The target is phytoene synthase from Ponticaulis, possibly a single domain of it.

Target sequence: MPETKRKSPDFFKSLNSFARHSHQTIWLATGFLESGQRKRSLMILCLDGEFHRIATTISEAMVAQIRLQWWRDEIENILAGKETQQTDPALSLEGLLLDHDVEPRVILDLINAYDDVIAGDEPDYGGALFRLLMNDAETDETRCANLLGRYFQTTNAGAPDRQSLNGLKQCLQEKNDTRWPWMCLLEFAADWESKAEAHALVRRWRYWKAFLAGEKRLLKKLERL

Starting minibinder: MSRFETAQRAHFALFAVAAARTPEEAEAIARRLTRDELAKLFELVSNINEEEGIDPAEYGLAVSDEEFERMTTDEQARIVAARIRVIAPDFRR

A model of the two together, with the target as the first chain:
């Protein structure tokens, strides 16, 4: 049955490997999540990676837009009980909608953000991604997710949004366990993409040290930016 | 917070084992972990192997996820401690 594949250990090993390469810094936070939330997060990163690939590697804008429309149609197909493709992104979408009760609109917000990338508009795929990662039926981290996602997105573009830093300091000071693994990604605020410069053990040590030290270490780091 | 205890203890063990001076000390640290903590630690080690291009088979330490799950906790502790010592020799000071 197709649904058993999306629950298999082999599927999640594949998602983990993909996320480790495609979202190397964000992926560090998944190591502190409980099993269900970790699986949910890996599925989200798989989808984001696929949408990002469509939006950035397909040279013809109309072709890229058609590919994103296919994903919108796939949401409807899954909710109507139709059979999904057996690719990792399609199985991830199915798992998010059926096993984790992710609201379709939140996934559509991410797809729409990548349409904005294709159109050359002002996209907010960072905010859309982090709203998916940080929110669920019992958690609303929208403000902090938007701030963290925008900082991530603009830092990757080489022009960090310094105006979001005050809001991020507030998010750190509010002492929230649910957002904490994601907020600890701010350990890498100055060197977000610098994986090649450090041993994997060192990167985990830095993340873990921030996690242990609490908000004081991260607040100090943000002040120096 | 207790919700993060397994991940916290696994990470502490990762760094403590990496810093251990002898294989016996490394294994002793890992043997203090619960089965859930050992599973988390094995995941961390396996990811580091892939990130650093270190093949555990070259050291006789290759274990599939299924094999690991079938091991006793003593066997799990031994394999994880040995795997960590291969990954990060520069941390032994």
């Amino acid at each position: 049955m197709p649904e058993t594949k999306r629950k298999s250990p082999d599927f999640f090993k594949s998602l983990n490997s993909f996320a480790r390469h495609s979202h190397q810094t964000i992926w560090l936070a998944t190591g502190f999540l409980e099993s269900g939330q970790r699986k949910r997060s890996l599925m989200i990163l798989c989808l984001d990676g696929e949408f990002h690939r469509i939006a950035t590697t397909i040279s013809e804008a109309m072709v890229a837009q058609i590919r994103l429309q296919w994903w919108r149609d796939e949401i409807e197909n899954i909710l109507a009980g139709k059979e999904t493709q057996q690719t990792d992104p399609a199985l991830s979408l199915e798992g998010l909608l059926l096993d984790h009760d992710v609201e379709p609109r939140v996934i559509l917000d991410l797809i729409n953000a990548y349409d904005d990338v294709i159109a050359g508009d002002e996209p907010d795929y960072g905010g859309a991604l982090f709203r998916l990662l940080m929110n669920d039926a019992e958690t609303d981290e929208t403000r902090c997710a938007n701030l963290l996602g925008r900082y991530f997105q603009t830092t990757n573009a080489g022009a960090p949004d310094r105006q979001s830093l005050n809001g991020l300091k507030q998010c750190l000071q509010e002492k929230n366990d649910t957002r904490w693994p994601w907020m600890c990604l701010l350990e890498f605020a100055a060197d977000w993409e610098s994986k090649a410069e450090a041993h994997a053990l060192v990167r985990r040590w830095r993340y873990w040290k921030a996690f242990l030290a609490g908000e004081k270490r991260l607040l100090k780091k943000l002040e120096r930016l | 917070m207790s919700r993060f205890e397994t991940a916290q203890r696994a990470h502490f063990a990762l760094f403590a084992v990496a810093a251990a001076r002898t294989p016996e000390e490394a294994e002793a640290i890992a043997r203090r972990l619960t089965r859930d903590e050992l599973a988390k630690l094995f995941e961390l080690v396996s990811n580091i192997n892939e990130e650093e291009g270190i093949d555990p088979a070259e050291y006789g330490l290759a274990v599939s996820d299924e094999e690991f799950e079938r091991m006793t906790t003593d066997e799990q502790a031994r394999i994880v401690a040995a795997r960590i010592r291969v990954i990060a020799p520069d941390f032994r000071r």

Every structure and effect described here was computed by a predictive model, and none was measured.

## Candidate 1

With the binder edits F4→Y and N47→D, predicted affinity rose. Y4 kept the old ring's packing on target P181 and F211, trading contact with D177 for a hydrogen bond to the T178 backbone. D47 stayed against target N16 and W27 and exchanged a hydrogen bond to R20 for a salt bridge with R38. Either new polar interaction could have helped, and this design became the template.

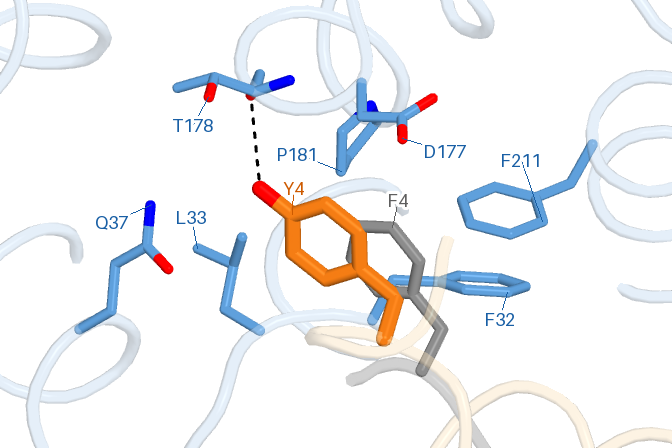
F4→Y near target T178, P181 and F211, with the old side chain gray, the new one orange and target residues blue. These views use one predicted model apiece and draw its polar contacts as dashes; the discussion ignores those that don't recur across predictions.

## Candidate 2

E52→D and F91→K gave a poorer predicted binder. E52 had lain against target H199 and A200, hydrogen bonding to the A200 backbone, whereas the shorter aspartate hardly reached them. Lysine lost the hydrophobic contact F91 had made with target L201. Both edits were dropped.

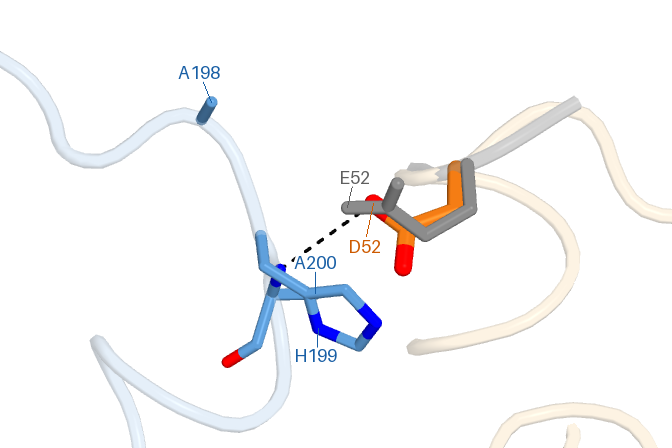
E52→D beside target H199 and A200.

## Candidate 3

F12→W, F15→I and F91→A were together computed to be highly unfavorable. In the binder's first helix, F15 had spanned target L201, R204, W205 and W208, but isoleucine touched only W205. Residue 12 shifted from target W208 to L212, and A91 lost L201. Thinner coverage of this hydrophobic patch was a likely cause, and the template stayed.

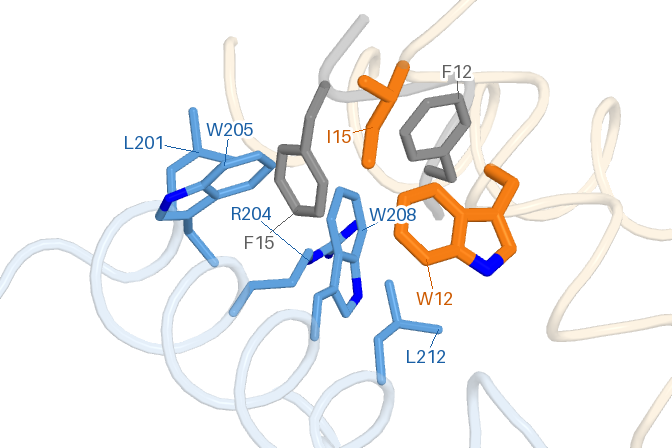
F15→I and F12→W near target L201, W205, W208 and L212.

## Candidate 4

F12→L, L14→V and I48→Y made the design far less likely to bind, by the model, and were discarded. No reliable complex emerged, so the new contacts were unknown. In the template, F12 had rested on target W208, L14 on L201, and I48 on A200, L201 and R204. Shrinking the first two or enlarging the third may have spoiled the fit.

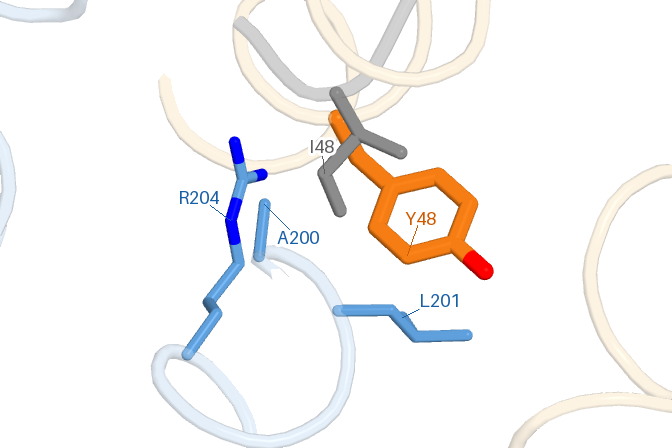
I48→Y with target A200, L201 and R204.

## Candidate 5

Predicted affinity fell sharply with F15→D and F91→I, and neither was kept. D15 still touched target W205 and W208 but lost L201 and R204, while residue 91 moved from L201 to W205. Binder F12 and L14 also lost their former partners. A small charged group was probably a poor substitute for a ring on this largely nonpolar surface.

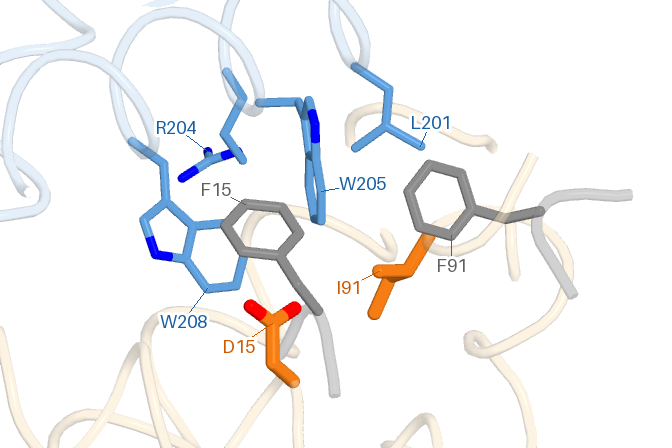
F15→D and F91→I near target L201, R204, W205 and W208.

## Candidate 6

D47→G and E52→Y produced a much poorer predicted binder, leaving the template in place. The model could not dock it with confidence. Glycine removed the side chain that had engaged target N16, W27 and R38, and may have weakened the binder's third helix. Tyrosine put a bulky ring where glutamate had bonded to the target A200 backbone.

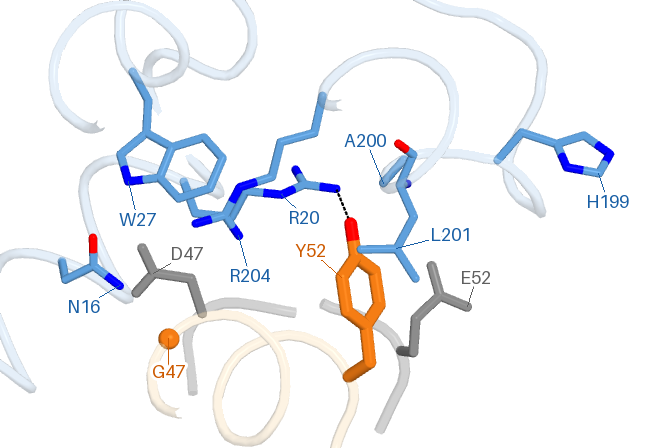
E52→Y and D47→G with target N16, W27, H199 and A200.

## Candidate 7

The pair F12→H and D65→E was computed to be strongly unfavorable and was set aside. Histidine still packed on target W208, though with a smaller, more polar ring. Residue 65 went from grazing target K13 to grazing P9, and binder Y4 lost its bond to the T178 backbone. These modest changes did not readily explain so large a drop.

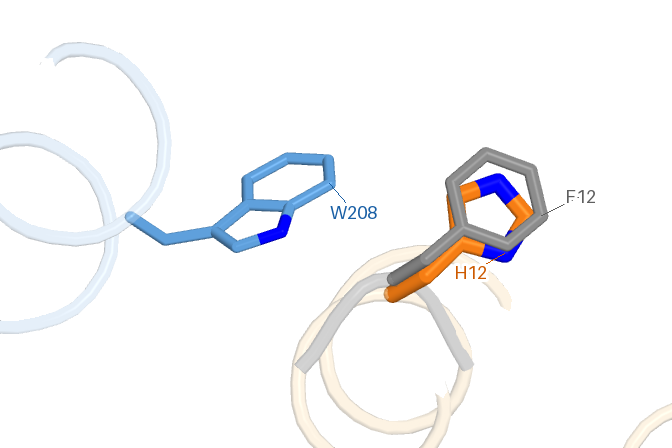
F12→H against target W208.

## Candidate 8

With L14→F, D47→S and I48→W, predicted affinity fell steeply, and the template was retained. The binder's placement was too uncertain to read contacts. Serine could not reproduce D47's salt bridge to target R38, and larger rings at 14 and 48 may have crowded target L201, which both original residues had touched.

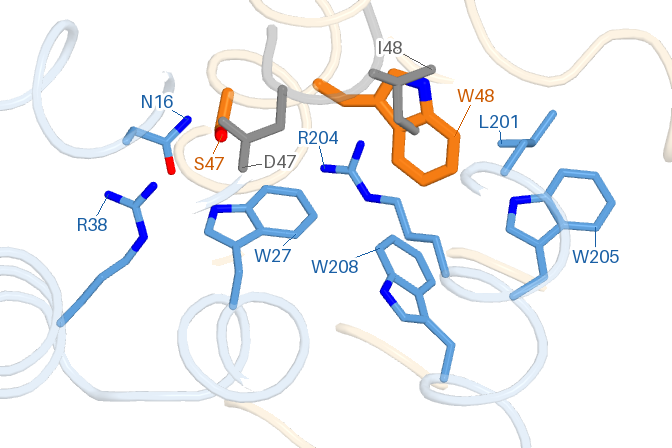
D47→S and I48→W with target N16, R38, L201 and R204.

## Candidate 9

F15→R and E51→D left the design much less likely to bind, by the model, and were not carried forward. No dependable binding arrangement was found. Arginine brought positive charge to a position that had packed on target R204 and its hydrophobic neighbors. Aspartate may have been too short to mimic E51, which had touched target R20, W27 and A200 while forming a salt bridge with R204.

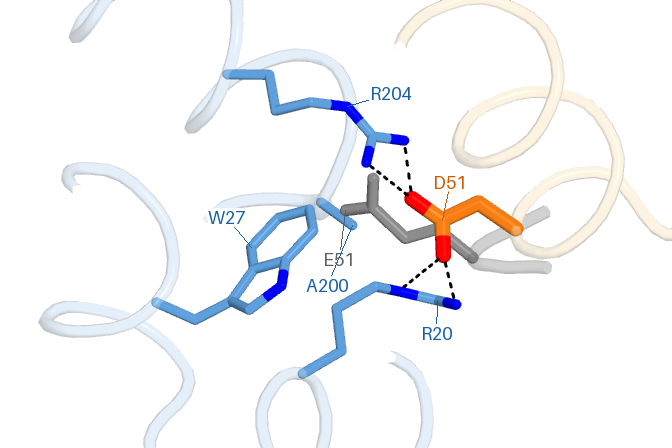
E51→D with target R20, W27, A200 and R204.

## Candidate 10

E50→Q and E52→D yielded a far poorer predicted binder, so the template stood. Q50 reduced a salt bridge with target R20 to a hydrogen bond. D52 held the target A200 backbone this time but lost its packing on H199 and A200. E52→D had now appeared in two unfavorable candidates, which cast suspicion on it without isolating it.

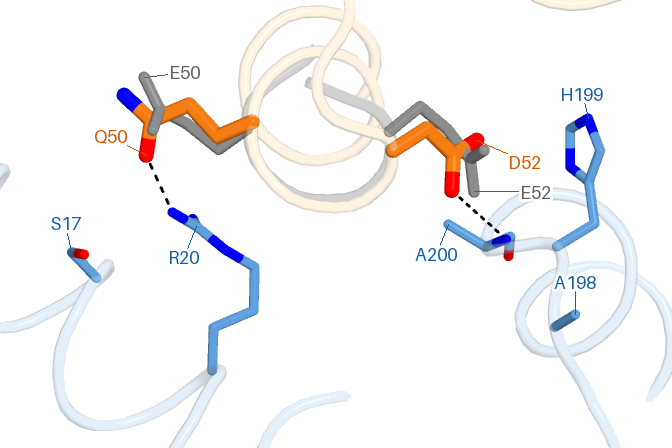
E52→D and E50→Q near target R20, H199 and A200.

## Candidate 11

M1→N and P89→E were computed to be favorable, and the result became the new template. The binder's first residue gave up packing on target W180 and F211, and its hydrogen bond to D177 now came from the side chain instead of the backbone. E89 made no lasting target contact, but nearby D90 gained a hydrogen bond to target H199, and F91 added packing on H199 and V202. Replacing proline may have let the binder's last helix settle differently, although some contacts with target L201 were lost.

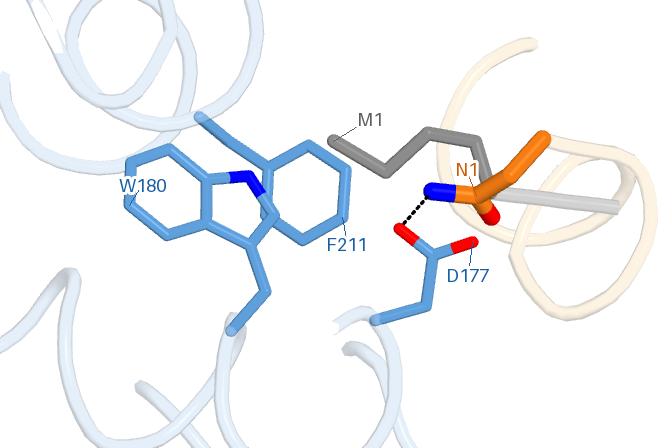
M1→N near target D177, W180 and F211.

## Candidate 12

H11→Y and I79→L left predicted affinity about level and were not adopted. Tyrosine kept histidine's packing on target F32 and W208 and also reached R204, while residue 79 remained off the interface. Losses elsewhere, including the salt bridge from binder D47 to target R38, may have offset the gain.

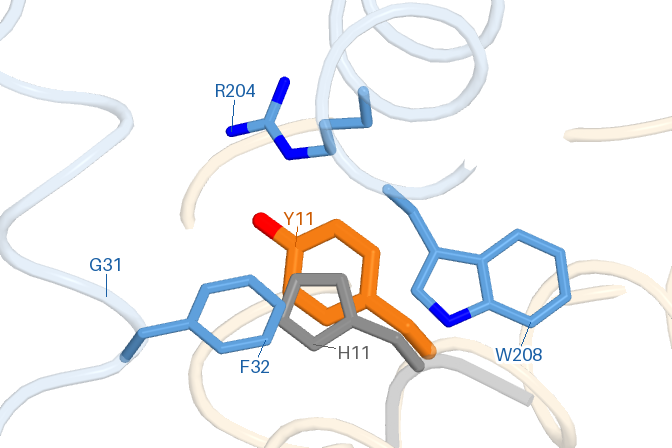
H11→Y among target F32, R204 and W208.

## Candidate 13

T6→I with H11→Y was computed to be roughly neutral, and the template was unchanged. Residue 6 had no steady contact with the target in either form. Y11 again added target R204, and binder Y4 picked up target F32, so extra contacts alone did not ensure a better prediction.

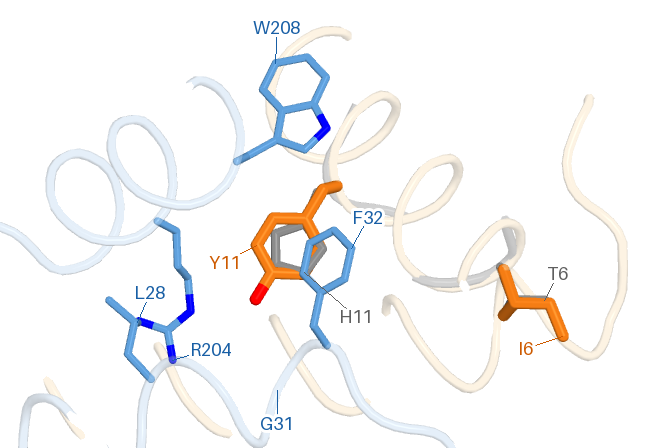
H11→Y and T6→I with target F32, R204 and W208.

## Candidate 14

After H11→Y and V63→A, the design was about as likely to bind as the template, by the model, and did not replace it. Y11 made the same contacts as in the previous candidates, and loop residue 63 stayed clear of the target. Across three pairings, tyrosine at 11 looked tolerated but no better than histidine.

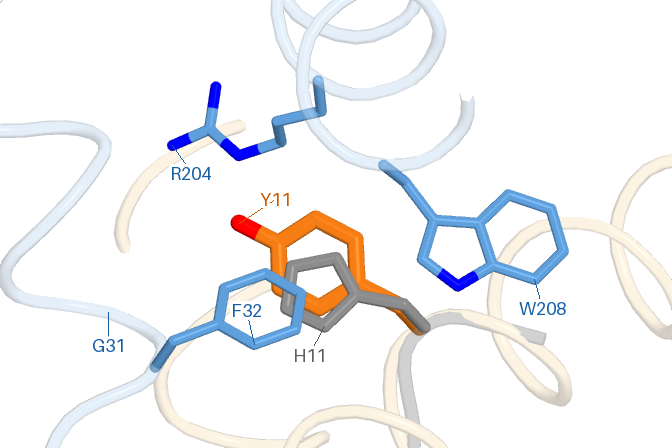
H11→Y beside target G31, F32, R204 and W208.

## Candidate 15

R3→L and E50→A gave an equally good predicted binder, and the template was kept. L3 lost arginine's hydrogen bond to target T178 and only brushed D177. A50 touched target R20 without the salt bridge. Both polar interactions thus seemed dispensable, which suggested that candidate 10 had not suffered simply from losing the charge at 50.

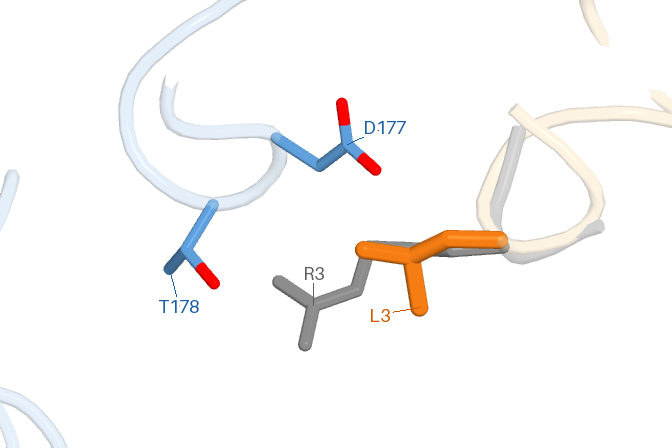
R3→L near target D177 and T178.

## Candidate 16

Predicted affinity dropped greatly with H11→I and D65→Y, and both were discarded. I11 retained target F32 and W208 and added L212, but binder F12 came off W208, L14 off L201 and F15 off R204. Y65 lost the salt bridge to target K13. The first helix may have shifted without a flat ring at 11, though the lost charge could also have mattered.

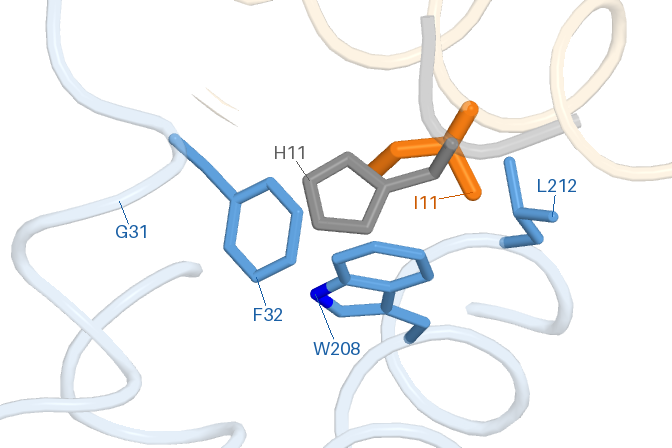
H11→I among target F32, W208 and L212.

## Candidate 17

Q8→N, H11→W and V63→A made a better predicted binder, and all were kept. Tryptophan preserved the packing on target F32 and W208 and extended it to G31, R204 and Y207. N8 swapped packing on target F211 for a hydrogen bond to W208. A63 made no target contact and had been part of neutral candidate 14, so the gain probably came from the broader ring, the new hydrogen bond, or both.

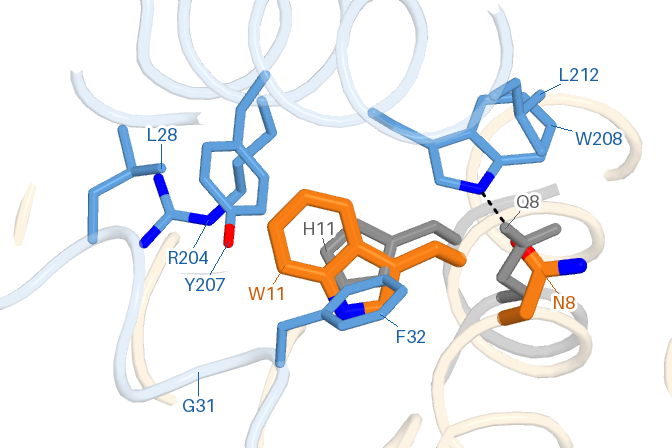
H11→W and Q8→N among target G31, F32, R204, Y207 and W208.

## The resulting design

Candidate 17 was the best overall, a far better predicted binder than the starting design, with a confidently modelled interface. It carried M1→N, F4→Y, Q8→N, H11→W, D in place of N47, V63→A and P89→E.

Final sequence: NSRYETANRAWFALFAVAAARTPEEAEAIARRLTRDELAKLFELVSDINEEEGIDPAEYGLAASDEEFERMTTDEQARIVAARIRVIAEDFRR

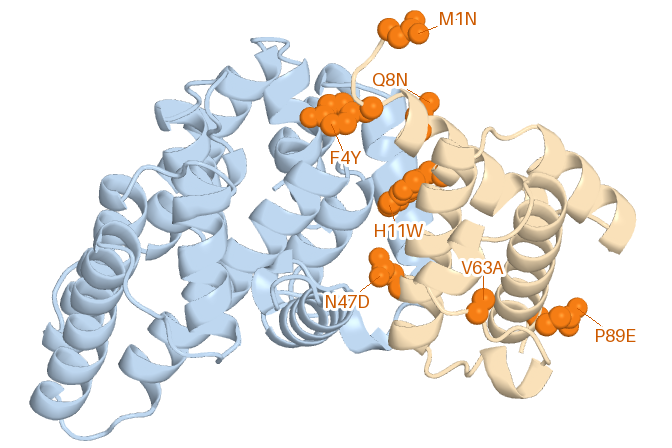
The final complex, with the target pale blue, the binder pale orange and side chains that differ from the start as orange spheres.

## What the target wants

Because edits came in groups, these preferences were inferred. The predictions favored aromatic side chains on the target's hydrophobic surface: tyrosine at binder position 4 against P181 and F211, tryptophan at 11 against F32, Y207 and W208, and phenylalanine at 12 and 15 around W205 and W208. Asparagine at 8 supplied a hydrogen bond to target W208. Around target A200 to V202, they favored keeping binder L14, I48 and F91.

On the polar side, they favored binder D47 facing target N16 and R38, alongside the unedited E43, and full-length glutamates at 51 and 52 to reach target R204 and the A200 backbone. Binder positions 3, 6, 50, 63 and 79 tolerated the changes found in neutral candidates.

The changes to avoid, on these predictions, were those seen only in poorer designs: replacing F12, F15 or F91, resizing L14, putting large rings at 48 or isoleucine at 11, removing the acid at 47, shortening E51, and replacing E52 or D65.